Scientist: The target is phosphoribosylformylglycinamidine synthase subunit PurS from Dadabacteria bacterium: MKQFSVKIEVKLKPVVLDPQGKAVLNALSGLGFSGVSDARVGKIVELTMEGASADEVGRKADEMCRKLLSNPVIEDSSVEITEK

The starting nanobody, numbered sequentially along its chain, is: DVQLVESGGGLVQAGGSLRVSCAASGRTSILAQYGWFRQAPGKEREFVAAINRYTDSTYYADSVKGRFTISRDSAKNTVYLQMNSLKPEDTAVYYCAADGKYRVSNYDPESLYNYWGQGTQVTVSS

Co-folded model of the target and the binder:
Amino acid sequence: MKQFSVKIEVKLKPVVLDPQGKAVLNALSGLGFSGVSDARVGKIVELTMEGASADEVGRKADEMCRKLLSNPVIEDSSVEITEK
Amino acid sequence: DVQLVESGGGLVQAGGSLRVSCAASGRTSILAQYGWFRQAPGKEREFVAAINRYTDSTYYADSVKGRFTISRDSAKNTVYLQMNSLKPEDTAVYYCAADGKYRVSNYDPESLYNYWGQGTQVTVSS
């Protein structure tokens, strides 16, 4: 069995209101940072997975995103797989 | 590095069919998703189709659904776009694209693809 690093990024869809992003934007303005017109906050989930192949791991990671790691109604996710 | 080379473009009559190919070479093992984009004269480049390397899930722009089929041959590191029932409005330069990440849903913005081919011209006469 081989080891894989799986990096999953989960972000709200662009059309979805991001209250956390809004709070960050306001806080940055309050600290004197200018030129920031928008802020959005997401999650990174990093997994160490064992598998026979990158294809097997890639299919499992897709299923994990669909079943648990993201809500497909309001979030987009991306997956990067690297063999260790 | 990664190189993408399109081929198979040409002139075809409306209602006809054409298959374009994209051969990937170099460090292709890092590629997770392939896409086809097209750009007609005077228009912005637009998404056509994408395929996930791991799941073989396919995605299509509404304008081509039911007419175009994306597929791949993993042994040859080649991605295909079969274009059927071609219309004059399908006339464009077709670009192959790829990226080291795959997307579960947001697969169509061109900014998400880091590797691009030079393009192949498809011309559909009326």

Colleague: All structures and binding effects here come from computation rather than measurement.

Scientist: The first trial is K101F+Y102F+S105E, in CDR3. What happens?

Colleague: A large loss is predicted. Originally, binder K101 forms a salt bridge with target E9, Y102 hydrogen-bonds to the backbone of target G58 and D62, and S105 hydrogen-bonds to target K13 and D76. The variant cannot be placed reliably, so its contacts are unknown. Losing the salt bridge or bringing glutamate near target D76 might hurt.

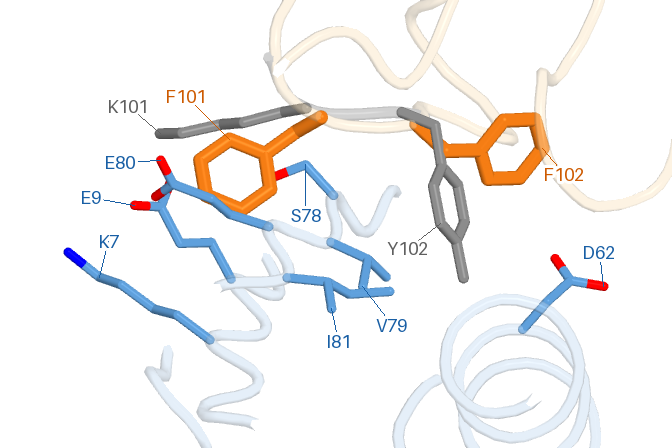
Y102F and K101F, overlaid on the earlier pose near target E9, D62 and V79, with old side chains gray, new ones orange and target residues blue. Dashes in these pictures mark polar contacts in a single prediction; the description keeps to bonds found in a majority of the models.

Scientist: What about V104Q, also in CDR3?

Colleague: It is predicted to be deleterious. The valine rests against target C65 and S77 and pairs its backbone with S77. Glutamine trades these contacts for a hydrogen bond to target D62, while binder S105 loses its hydrogen bonds and Y102 its packing against D62. The site seems to prefer a nonpolar side chain.

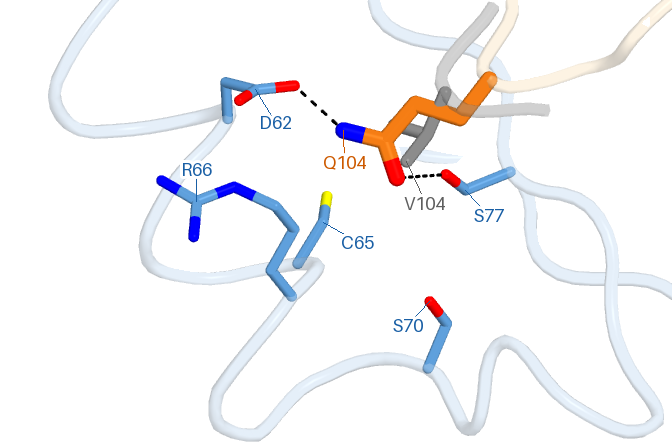
V104Q beside target D62, C65 and S77.

Scientist: And K101V+R103H+V104G?

Colleague: That gives a large predicted loss, with no dependable placement. It removes the charge that pairs with target E9, changes the residue lying against target S78, and strips away the side chain touching target C65. Their separate effects are unknown.

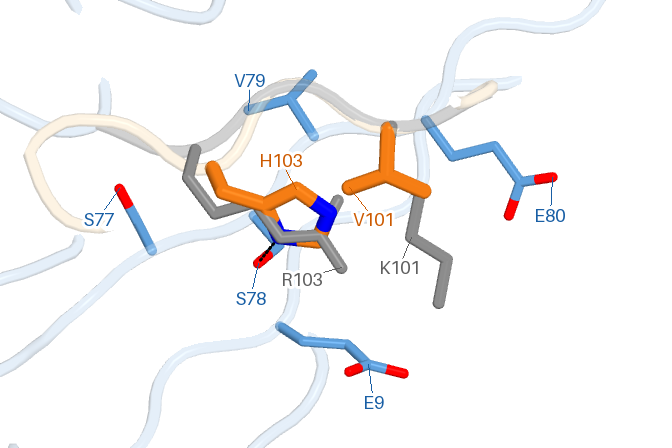
K101V and R103H near target E9, S78 and E80.

Scientist: How does Y54H+Y59W+K101V fare?

Colleague: It is predicted to be strongly deleterious. In CDR2, binder Y54 covers target A54, D55, G58 and I81, while Y59 has no consistent partner. The new binding mode is uncertain, but histidine offers a smaller ring, and valine again cannot pair with target E9.

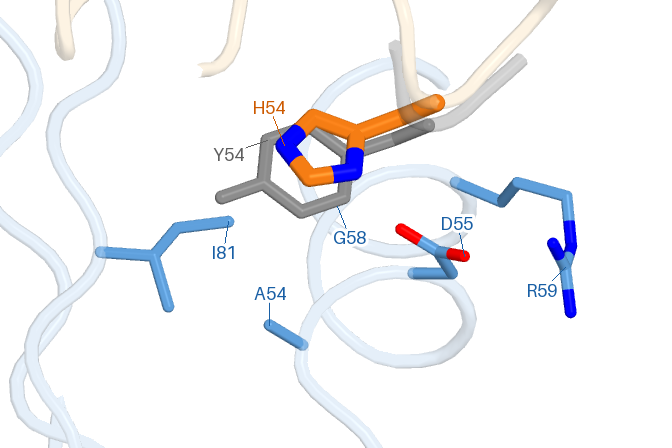
Y54H near target A54, D55, G58 and I81.

Scientist: Next is Y54R+G100S+R103L.

Colleague: The predicted loss is large, and the complex is too uncertain to read. Binder G100 only grazes target V79 and E80, and R103 lies against target S78. Arginine may be a poor substitute for the flat ring of binder Y54 against the target helix, though that replacement is not isolated.

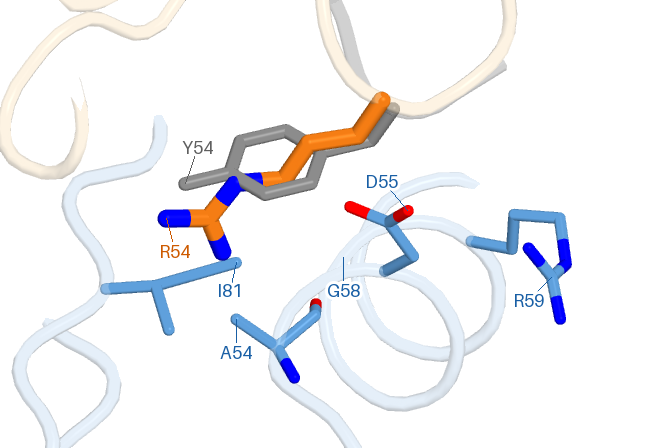
Y54R, overlaid on the earlier pose near target A54, D55, G58 and I81.

Scientist: What does I30R+Y102F+R103H do?

Colleague: It is predicted to be beneficial and becomes the best design so far. Binder position 30, in CDR1, has no lasting contact before or after. F102 gives up tyrosine's hydroxyl bonds but keeps its packing against target D62 and V79 and its backbone pairing with V79. H103 touches target S78 as arginine did. The hydroxyl appears dispensable, but these contacts do not explain the gain.

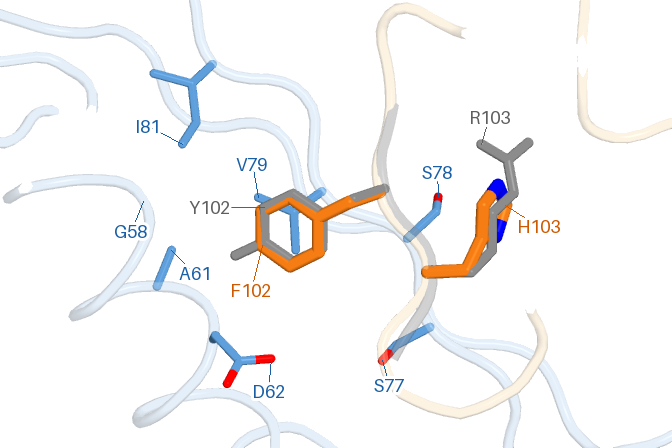
Y102F and R103H beside target D62, S78 and V79.

Scientist: On that background, what about V104L?

Colleague: This brings a predicted gain and is carried forward. Here the valine touches target C65 and R66. Leucine keeps those contacts and the backbone pairing with target S77, although a backbone hydrogen bond to R66 disappears. Binder H103 shifts from packing against target S78 to hydrogen-bonding with it. The longer nonpolar side chain may fill the space between helix and strand better.

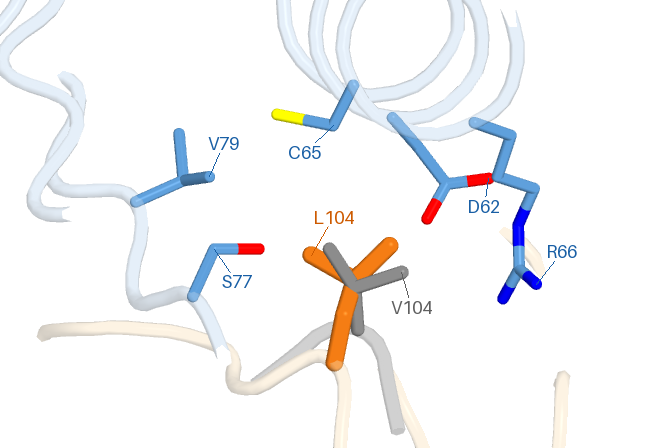
V104L beside target C65, R66 and S77.

Scientist: And N114S?

Colleague: It is predicted to be neutral and is not kept. Neither asparagine nor serine at this late CDR3 position engages the target consistently.

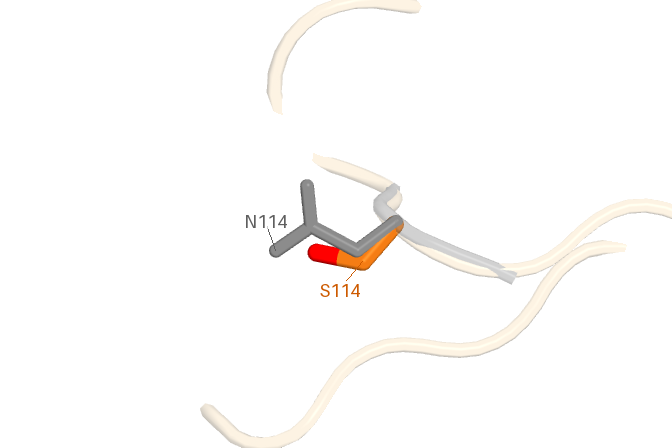
N114S, with no target residue close enough to draw.

Scientist: What comes of G100K+P109I+N114S?

Colleague: A predicted gain, and all three replacements join the best design so far. Where glycine hardly reached the target, binder K100 lies against target E80 and forms a salt bridge with it. Binder K101 regains its bridge to target E9 and touches target S78, and S105 recovers its bond to target K13, both bonds having lapsed along the way. Binder positions 109 and 114 still have no stable contacts. The new charge pair is a plausible cause, but P109I could contribute by altering the loop.

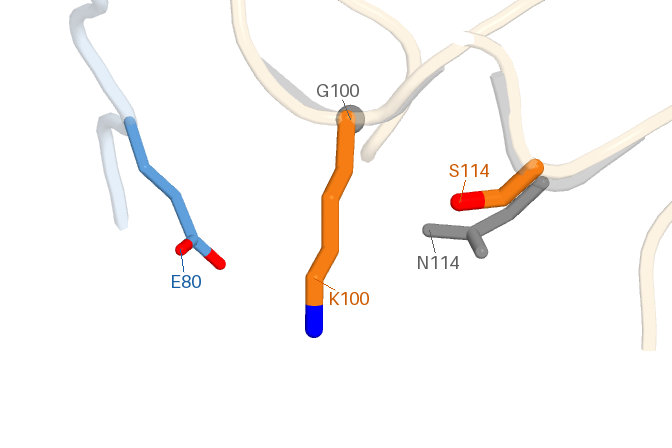
G100K and N114S, with target E80.

Scientist: How about R53N+F102V+L104F?

Colleague: The prediction is a large loss. In CDR2, binder R53 has a salt bridge to target D55, which asparagine only brushes, and binder Y54 also loses touch with D55. V102 retains backbone pairing but loses the ring's packing against target D62 and V79. F104 leaves target C65 and R66 for D62, S77 and V79, and binder H103 loses its bond to target S78. Backbone pairing survives at both 102 and 104, so it seems insufficient without suitable side chains.

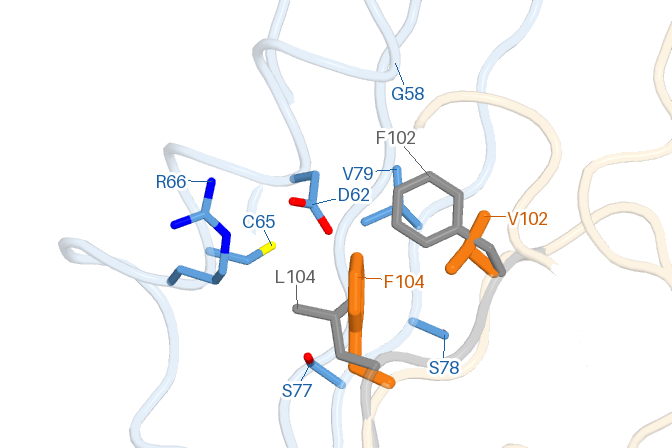
L104F and F102V near target D62, C65, R66 and V79.

Scientist: Then K101D+L104Q+S105H?

Colleague: That is predicted to be strongly deleterious, with no trustworthy arrangement of the complex. Aspartate could repel target E9, the lysine's partner. Glutamine puts a polar group where leucine meets target C65 and R66, and histidine may be too bulky to reproduce serine's bonds to target K13 and D76.

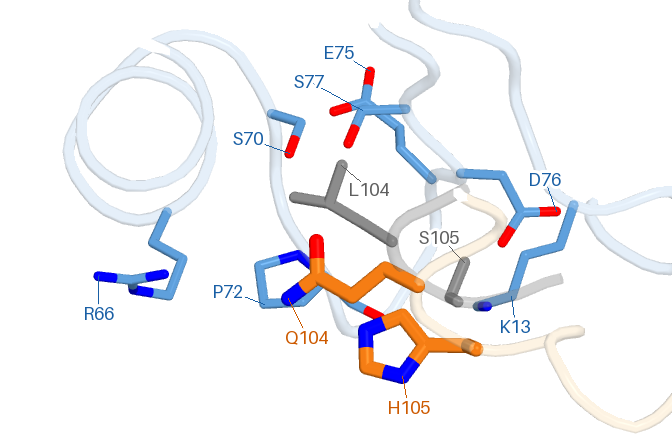
S105H and L104Q near target K13, R66, D76 and S77.

Scientist: What does F102D do?

Colleague: It causes a predicted loss. The ring's packing against target D62 and V79 gives way to a negative charge close to D62, although backbone pairing with V79 persists. Binder L104 gains contact with D62 and N106 a bond to target D76, but L104 loses its pairing with target S77, H103 its bond to target S78, and K101 its contact with V79. Repulsion and lost packing probably unsettle the loop.

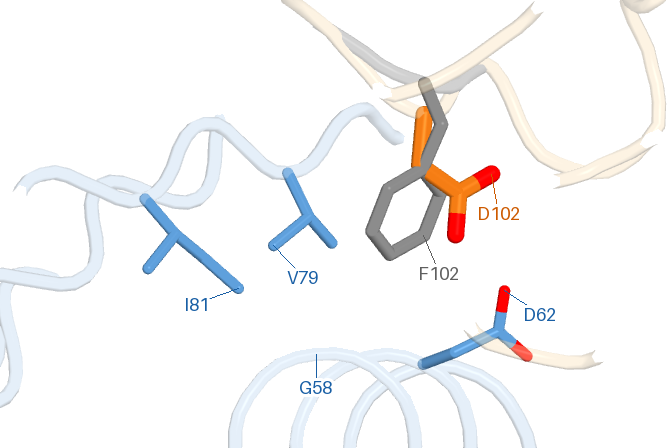
F102D beside target D62 and V79.

Scientist: And R53P+K101L+F102L?

Colleague: A large loss is predicted, and the binder's position is unresolved. Proline and leucine cannot form the salt bridges to target D55 and E9, and binder position 102 loses its aromatic ring. Any of these could matter.

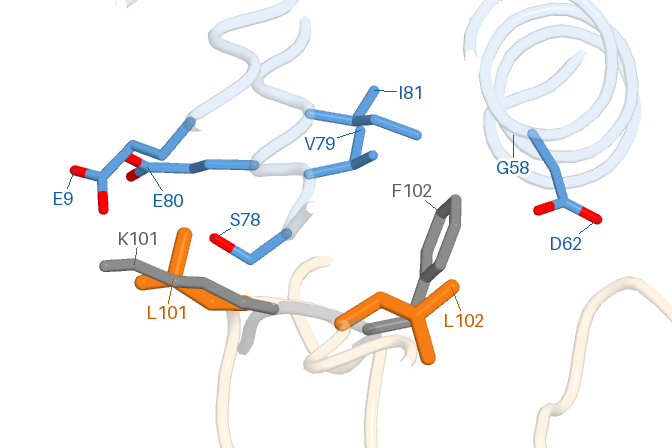
F102L and K101L near target E9, D62 and V79.

Scientist: What about K101Y+F102Y+H103R?

Colleague: It is predicted to be strongly deleterious. Binder Y101 replaces the salt bridge with hydrogen bonds to target E9 and E80, and lies against these as well as S78 and V79. Y102 restores the bonds to the backbone of target G58 and D62, and R103 both touches and hydrogen-bonds to target S78. The richer contacts do not explain the loss. The missing charge at binder position 101 may matter, but two previously adopted replacements are also reversed.

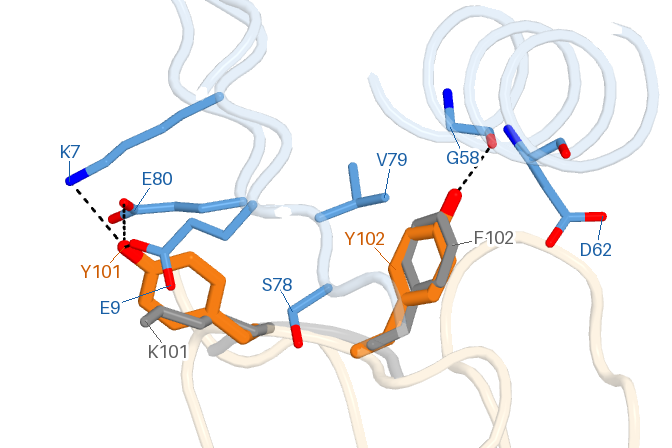
F102Y and K101Y near target E9, G58, D62 and E80.

Scientist: How does Y59F fare?

Colleague: It is predicted to be neutral, so tyrosine stays. In the best design so far, binder Y59 hydrogen-bonds to target R66, while phenylalanine makes no persistent contact. That bond apparently adds little.

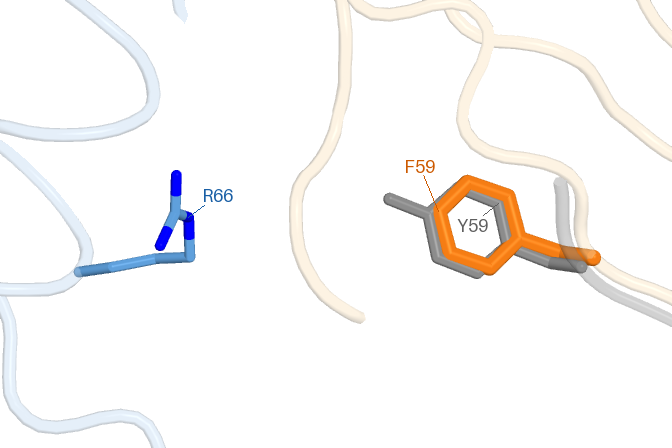
Y59F near target R66.

Scientist: And Y54N+T55S+K101R?

Colleague: This gives a large predicted loss, without a reliable structure. Asparagine removes binder Y54's ring, and serine lacks the methyl group of T55, which sits against target R59 and D62. Arginine keeps the charge facing target E9, so preserving that charge is not enough to protect this combination.

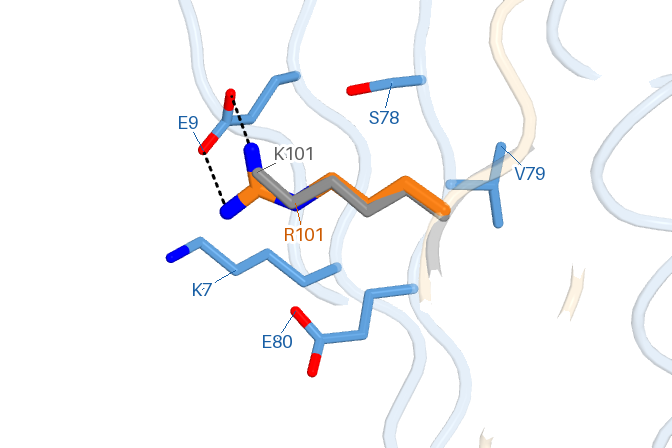
K101R near target E9, S78 and V79.

Scientist: Which design is best overall?

Colleague: The one carrying I30R+G100K+Y102F+R103H+V104L+P109I+N114S. It shows a large predicted gain over the start, and its interface is modelled with confidence.

Its sequence is: DVQLVESGGGLVQAGGSLRVSCAASGRTSRLAQYGWFRQAPGKEREFVAAINRYTDSTYYADSVKGRFTISRDSAKNTVYLQMNSLKPEDTAVYYCAADKKFHLSNYDIESLYSYWGQGTQVTVSS

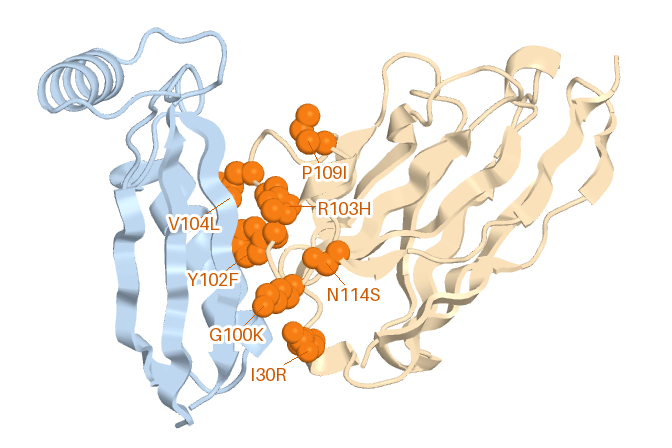
The final complex, with the target pale blue, the binder pale orange and side chains that differ from the start as orange spheres.

Scientist: What does this target want from a binder?

Colleague: The predictions favor a CDR3 whose backbone pairs with target strand residues V79 and S77 through binder positions 102 and 104. They favor an aromatic ring at 102 against target D62 and V79, and leucine at 104 against target C65 and R66. Aspartate at 102 and glutamine at 104 are best avoided, as each is predicted to be deleterious alone.

Around that core, the favored binder has positive charges at 53, 100 and 101, facing target D55, E80 and E9. Its Y54 and T55 cover the target helix, H103 bonds to target S78, and the small, polar S105 bonds to target K13 and D76. These preferences are less certain, because those positions change only in combinations. Still, every trial replacing binder K101 or Y54 gives a large predicted loss, so both are worth preserving, whereas the Y59 hydroxyl and the choice of asparagine or serine at 114 seem to matter little.